A tyrosine stands in the middle of a mostly helical patch on an IS200/IS605 family transposase from Bacteroidales. Greasy side chains keep it company, acidic ones lie around it, and a short loop runs alongside. This patch is the site for a 124-residue nanobody.

Target sequence: MSYTNLLYHIIFRTKDSLKTINLVNAPLLYNYIFGICRNKSCKLYRIGGVTDHIHIFAGLPPTLCVSDFVKLIKTESNKFMKNHRTEFPKFGGWGTGYCALTYSSRDREMIINYIKQQPEHHLGLGYADELRELLEENDVSYNLDYFDKD

Starting nanobody: QVQLVESGGGLVQAGGSLRLSCAASRRLRLIRNMAWFRQAPGKEREFVAKILWRDGSATYGDSVKGRFTISRDKGKNTVYLQMDSLKPEDTAVYYCAALFTSRSPIRAEDAAYWGQGTQVTVSS

Predicted structure:
Amino acid sequence: MSYTNLLYHIIFRTKDSLKTINLVNAPLLYNYIFGICRNKSCKLYRIGGVTDHIHIFAGLPPTLCVSDFVKLIKTESNKFMKNHRTEFPKFGGWGTGYCALTYSSRDREMIINYIKQQPEHHLGLGYADELRELLEENDVSYNLDYFDKD
Amino acid sequence: QVQLVESGGGLVQAGGSLRLSCAASRRLRLIRNMAWFRQAPGKEREFVAKILWRDGSATYGDSVKGRFTISRDKGKNTVYLQMDSLKPEDTAVYYCAALFTSRSPIRAEDAAYWGQGTQVTVSS
């Protein structure tokens, strides 16, 4: 029997960072993503975000690579929001790419608290600034020429 | 669970010095700023100083600039406040705060974690 605890903080933005996710109805999107996580044997610890990006903190099974997980989430949530135009009238798709960072179980509470404080009025950072800080905190190299672009 | 514990407060005569410490119970993740706030009786919490956790750059409130110095030791998960040339007006409970945001200015409501506070009393 194999034992894993693979904790991922995943972030991706709306196409062109347009503010197209209705925050009042965002819990419907989050509940839909929770269902996807359960169907893929992923443990969702926290999901949150603002009008132009989403944060997911989840445990993934070792048989599901992170790129496939993100592709599934983007594909299914895109269909969901486009089928619910009353609730998400402005949604036009997700941007390309994503950020995925791993953490130990000892960091779990802090990551959950960080995501809880995503409401726009609490953090005040734009997506690009927040992403840069996350990458630097986790020692991830990035190319400024391609940073922020779809 | 993350806890912040302040120490180093006490009674001191005007013109004296104190050094406050704030130790975190574990390595802080995603914390961009550590800060000191203070609260005098009957007043709201006032920003004193902040330090960007990553690079150590510091910002000070106008009433303490030139007299107070904030510093940190990332290896010990500790932030310090050296308070020199103390005045009776500096009398307050001093609180350590940890913040997920790197923005400036910071407000007390932006803090993710607070310490219990340590009393500083400056007699004339």

Residues are numbered sequentially along each chain, without an antibody scheme. All structures and binding outcomes here are computed predictions, not measurements.

That central tyrosine is the target's Tyr114. In the starting model, the nanobody's CDR1 loop lies against it and nearby Met110 and Ile111, CDR2 reaches Glu136, and CDR3 runs from Asn113 to Leu123. Every edit is to the nanobody, and each mutant is built from and compared with the working design, the best so far.

What does Arg32Asn + Phe100Tyr do, in CDR1 and CDR3?

Prediction: The modelled interface deteriorates sharply. The binder's Arg32 had a salt bridge to the target's Glu133, and its Phe100 rested against Asn113, Tyr114 and Gln117. Asparagine gives up charge and reach, while tyrosine adds a hydroxyl. The mutant has no reliable pose, and either edit could be responsible.

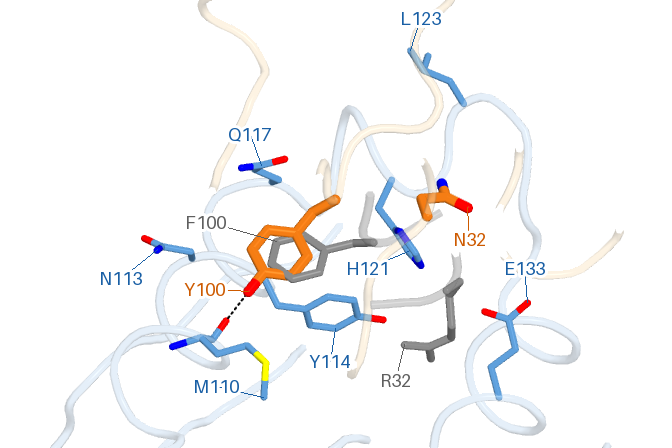
Arg32Asn + Phe100Tyr near the target's Tyr114, Gln117 and Glu133, with old side chains gray, new ones orange and target residues blue. Here and below, any dashes link polar atoms that lie close in one sampled model; the text goes by what most predictions agree on, which may be fewer bonds.

How does Leu52Glu fare in CDR2?

Prediction: It is tolerated, with little change in rank. Neither leucine nor glutamate holds a steady contact with the target, which may be why the added charge matters so little. The working design keeps leucine.

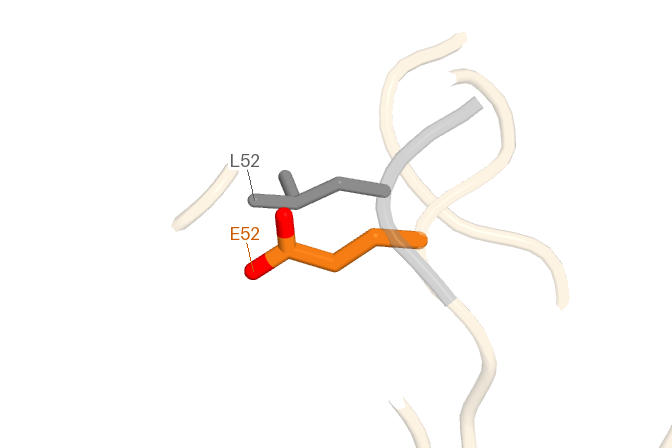
Leu52Glu, with no target residue close enough to draw.

What about Arg27Lys in CDR1?

Prediction: The mutant ranks about level. Both side chains are positive and only graze the target's Met110. The binder's Arg29 loses its salt bridge to Glu137 at no evident cost, and the edit is not kept.

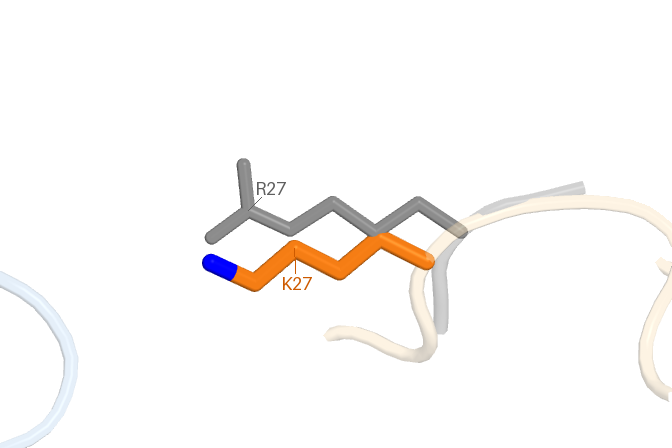
Arg27Lys, with no target residue within drawing range.

What happens with Arg32Asn + Phe100Ile?

Prediction: The pair is very damaging. The arginine that paired with the target's Glu133 is gone again, and a branched side chain replaces the flat ring against Tyr114. No dependable pose emerges. Arg32Asn, shared with the first mutant, is a suspect, but it has not been tested alone.

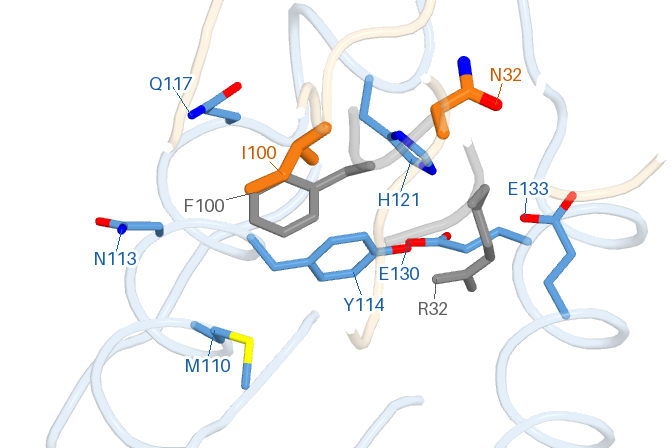
Arg32Asn + Phe100Ile near the target's Asn113, Tyr114, Gln117 and Glu133.

Where does Leu30Asn + Ala112Leu, in CDR1 and CDR3, land?

Prediction: It ranks far lower, and the model cannot place it with confidence. The binder's Leu30 nestled against the target's Ile111 and Tyr114, while its Ala112 only brushed Gln117. A polar amide may suit that greasy surface poorly, though the added bulk at 112 could also be at fault.

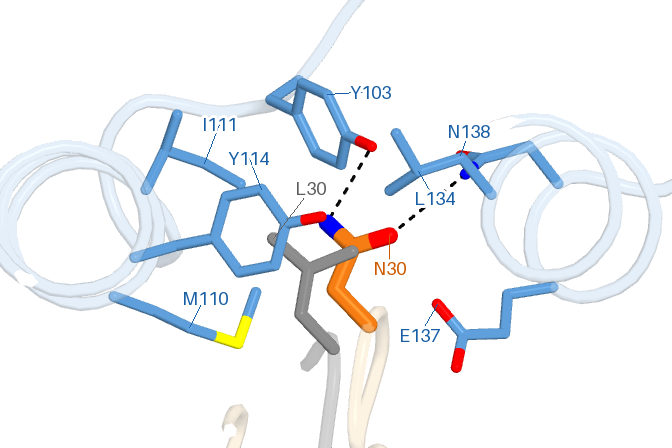
Leu30Asn beside the target's Ile111, Tyr114 and Leu134.

What is the effect of Arg29Ile in CDR1?

Prediction: The modelled interface improves. Arginine made salt bridges to the target's Asp107 and Glu137 and a hydrogen bond to Asn138. Isoleucine gives these up, keeps the packing against Tyr103, Asp107 and Met110, and adds Ile111. The binder's Ile31 and Tyr113 also settle against Met110. Nonpolar packing seems to be worth more here than charge pairing, and this mutant becomes the working design.

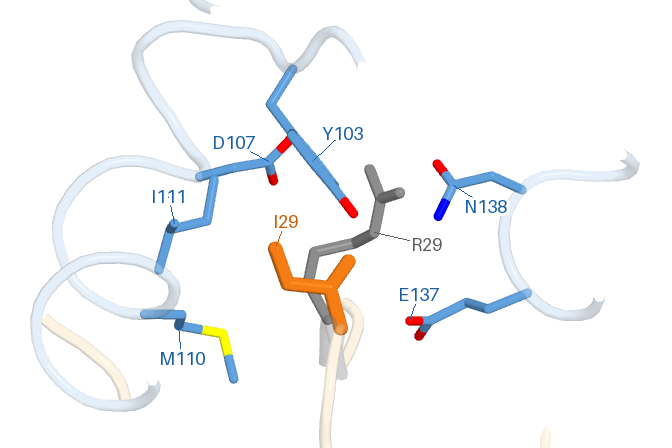
Arg29Ile among the target's Tyr103, Asp107, Met110 and Ile111.

How does CDR2 respond to Leu52Arg + Asp55Tyr?

Prediction: Predicted affinity is higher. Neither old residue had a lasting contact, but Arg52 now forms a salt bridge with the target's Glu133, and Tyr55 hydrogen-bonds to Glu136. Elsewhere, the binder's Arg27 gains a salt bridge to Asp107 and its Arg54 loses one to Glu136. Long hydrogen-bond donors plausibly suit this acidic helix, although the credit cannot be divided. Both edits are carried forward.

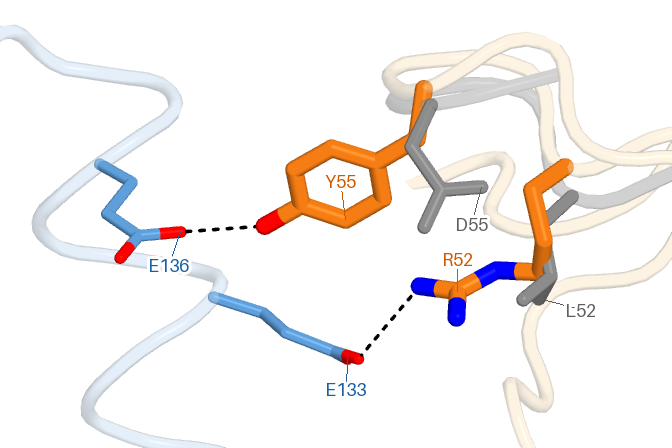
Leu52Arg + Asp55Tyr facing the target's Glu133 and Glu136.

What comes of Phe100Met in CDR3?

Prediction: The predicted effect is neutral. Methionine covers the target's Asn113, Tyr114 and Gln117 as phenylalanine did, reaches Met110, and hydrogen-bonds through its backbone to His121. Other gains, including the binder's Arg54 pairing with Glu136, may be offset by its Asp110 approaching the target's like-charged Glu120. A ring appears optional here, but phenylalanine stays.

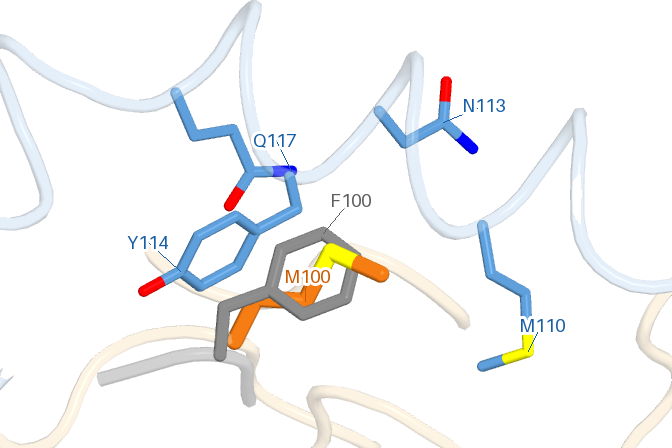
Phe100Met against the target's Met110, Asn113, Tyr114 and Gln117.

And Ser102Ala + Arg103Ala, further along CDR3?

Prediction: The pair is advantageous in the model. Serine hydrogen-bonded to the target's Glu133, whereas Ala102 lies against Leu125 and makes a backbone-to-backbone hydrogen bond with Leu123. Position 103 skims that target loop before and after. The binder's Arg32 trades its packing on Glu133 and a salt bridge to Glu137 for contact with Tyr114 and Leu125, including a hydrogen bond to the tyrosine. A small nonpolar side chain may let CDR3 sit closer. Both alanines join the working design.

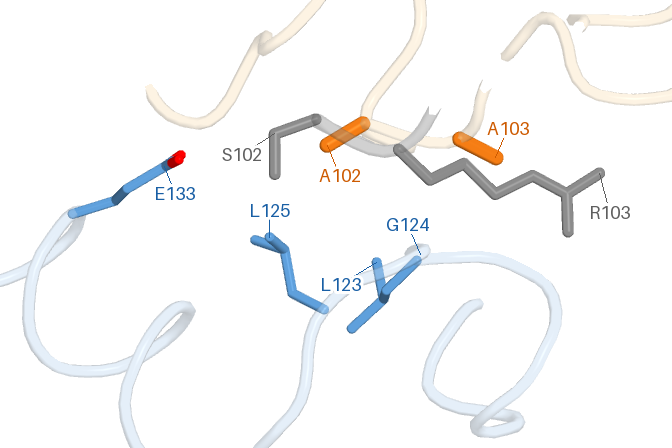
Ser102Ala + Arg103Ala near the target's Leu123, Gly124, Leu125 and Glu133.

What follows from Leu30Ala + Tyr113Lys, in CDR1 and CDR3?

Prediction: Predicted affinity is lower. Ala30 keeps the contact with the target's Tyr114 and a backbone hydrogen bond to Glu137, but falls short of Ile111. Lysine loses the hydrogen bond that the binder's Tyr113 made to the target's Asn113. The binder's Ile29 also leaves Met110, and its Tyr55 releases Glu136. Either edit could loosen the fit, and neither is kept.

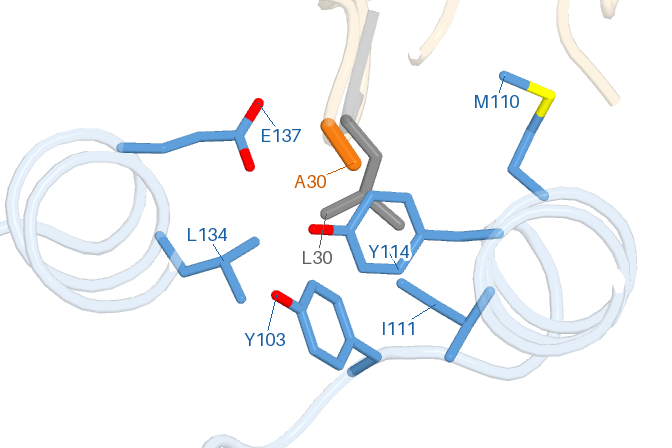
Leu30Ala beside the target's Ile111, Tyr114 and Glu137.

What does the model make of Leu28Asp in CDR1?

Prediction: The effect is strongly negative, with no trustworthy pose. Leucine made only glancing contact with the target's Met110 and Glu137, which does not explain so large a drop. It may support the shape of CDR1, or the acidic surroundings may repel aspartate.

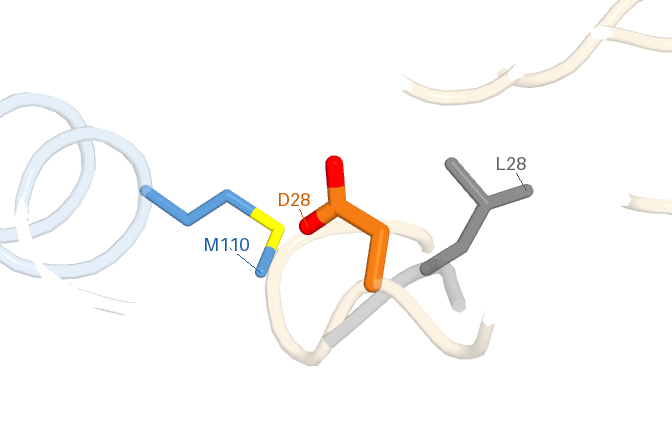
Leu28Asp near the target's Met110.

How does Thr101His + Ala112Tyr play out in CDR3?

Prediction: The modelled interface deteriorates markedly. The binder's Thr101 hydrogen-bonded to the backbone of the target's His122 and Leu123 and packed against the latter. Histidine merely leans on His121. Tyr112 gains a hydrogen bond to Asn113 and packing there and at Gln117, yet the pair still loses. The missing backbone bonds are a plausible cause, though bulk at 112 is not ruled out.

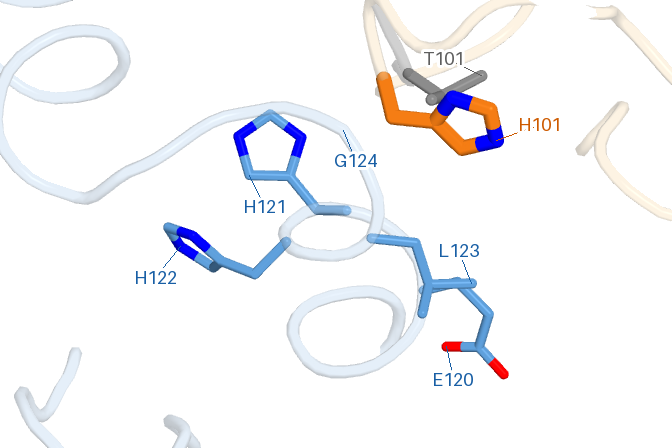
Thr101His beside the target's His121, His122 and Leu123.

What about Arg52Asn + Tyr55Ser in CDR2?

Prediction: This mutant ranks much lower. The salt bridge to the target's Glu133 and the hydrogen bond to Glu136 both vanish, and neither new residue finds a steady partner. Both are polar but probably too short, which suggests that reach matters.

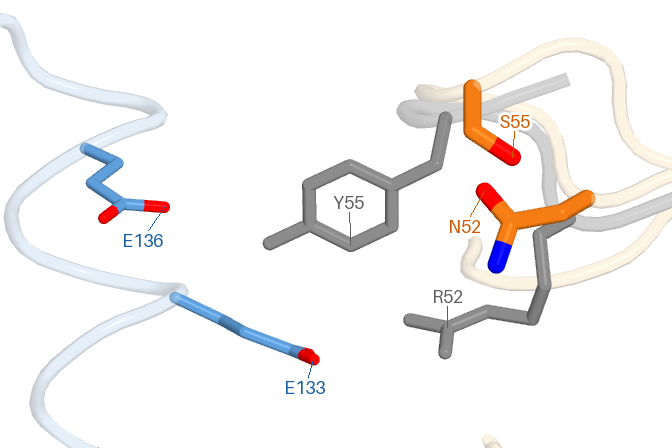
Arg52Asn + Tyr55Ser opposite the target's Glu133 and Glu136.

What does Leu30Asp do on its own?

Prediction: It is severely damaging, and the model settles on no pose. The leucine against the target's Ile111 and Tyr114 gives way to a charge that would be costly to bury, close to Glu137. Together with the asparagine and alanine mutants, this suggests that position 30 needs a sizeable hydrophobic side chain.

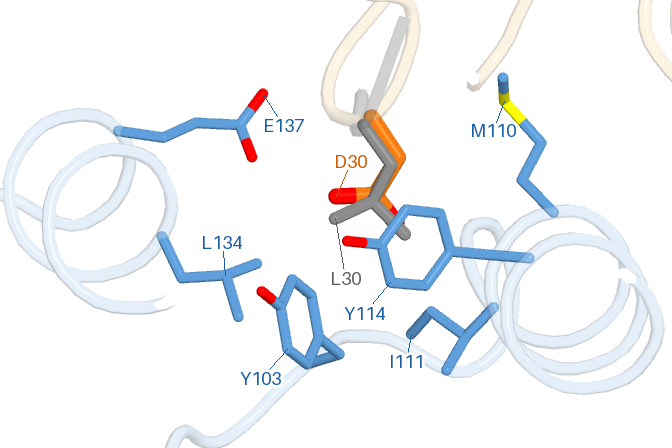
Leu30Asp laid onto the earlier design's pose, near the target's Ile111, Tyr114 and Glu137.

What happens when Ala103Arg restores the original CDR3 residue?

Prediction: Predicted affinity is essentially unchanged. Like alanine, arginine only skims the target's Leu123 and Gly124, and it also brushes His121. This points to Ser102Ala as the source of the earlier pair's gain. The working design keeps Ala103.

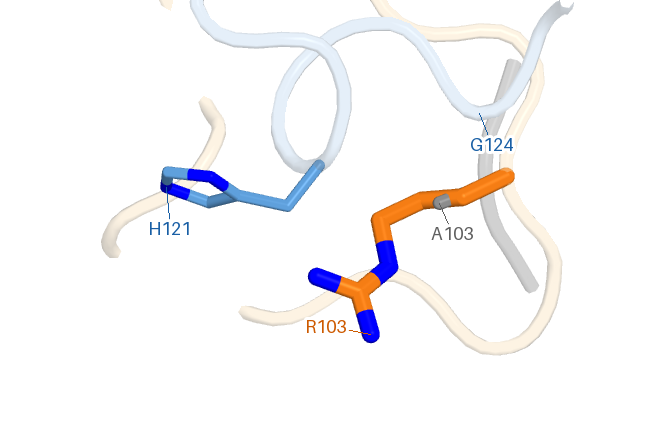
Ala103Arg near the target's His121 and Gly124.

How does Arg32Asn + Arg52Asn fare?

Prediction: The modelled interface deteriorates steeply. Both salt bridges to the target's Glu133 are lost, along with Arg32's hold on Tyr114 and Leu125. The nanobody adopts a different pose, with Asn32 hydrogen-bonding to Gln117 and His121, and Asn52 to Glu120. The arginines may together help fix its orientation.

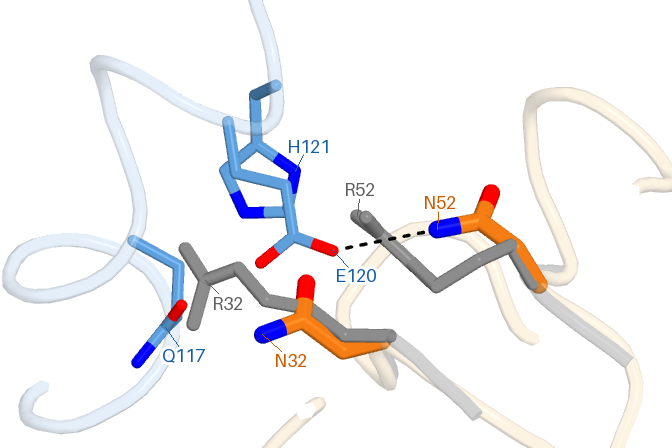
Arg32Asn + Arg52Asn, with the old binder laid onto the new pose, near the target's Gln117, Glu120 and His121.

What is the result of Leu28Gly + Tyr55Glu?

Prediction: The effect is large and negative. Glu55 loses the hydrogen bond to the target's Glu136 and brings negative charge toward an acidic helix. Gly28 still grazes Met110, but CDR1's contacts shift: the binder's Ile29 and Leu30 both leave Ile111, and its Arg26 nears the target's positive Arg106. Glycine may slacken the loop, though the two edits cannot be separated. Neither is kept.

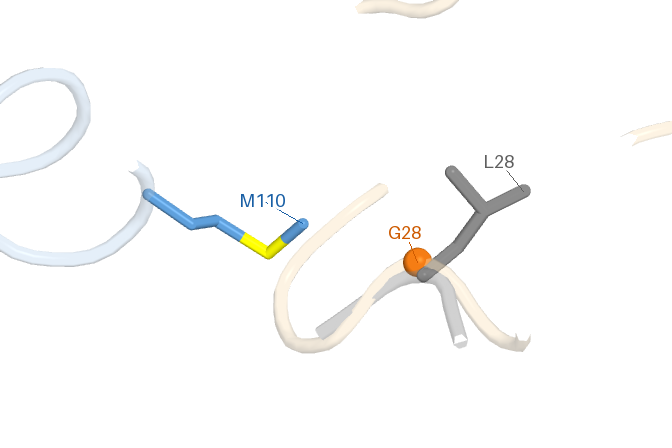
Leu28Gly near the target's Met110.

The best design overall carries Arg29Ile + Leu52Arg + Asp55Tyr + Ser102Ala + Arg103Ala. It ranks far higher than the start, and its interface is predicted with confidence.

Final nanobody: QVQLVESGGGLVQAGGSLRLSCAASRRLILIRNMAWFRQAPGKEREFVAKIRWRYGSATYGDSVKGRFTISRDKGKNTVYLQMDSLKPEDTAVYYCAALFTAASPIRAEDAAYWGQGTQVTVSS

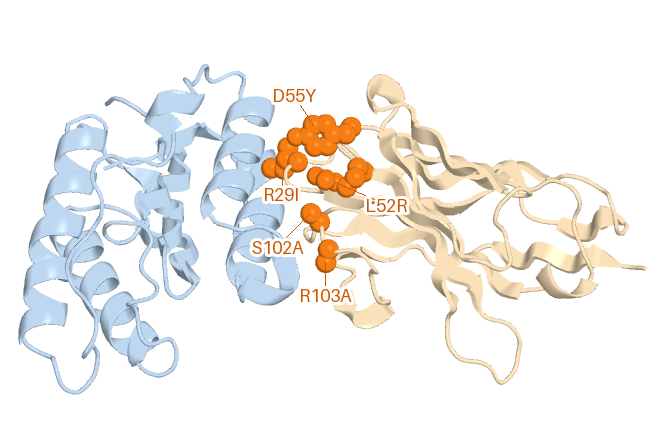
The final complex, with the target pale blue, the binder pale orange and side chains that differ from the start as orange spheres.

So what does this target want? The predictions favor hydrophobic side chains at binder positions 29 and 30, isoleucine and leucine here, over the target's Met110, Ile111 and Tyr114. Phenylalanine or methionine serves at 100. On the acidic helix they favor long donors: the binder's Arg32 and Arg52 for Glu133, and its Tyr55 for Glu136. Along the target's loop they favor small residues, with Thr101 and Ala102 bonding to the backbone around Leu123.

Binder positions 27 and 103 accept the swaps tried, while Leu28 is best left alone despite its faint contacts. The predictions argue against aspartate at 28 or 30 and against short replacements for the residues that reach the glutamates. On evidence from paired edits only, they also discourage extra bulk at 101 or 112 and the loss of the binder's Tyr113.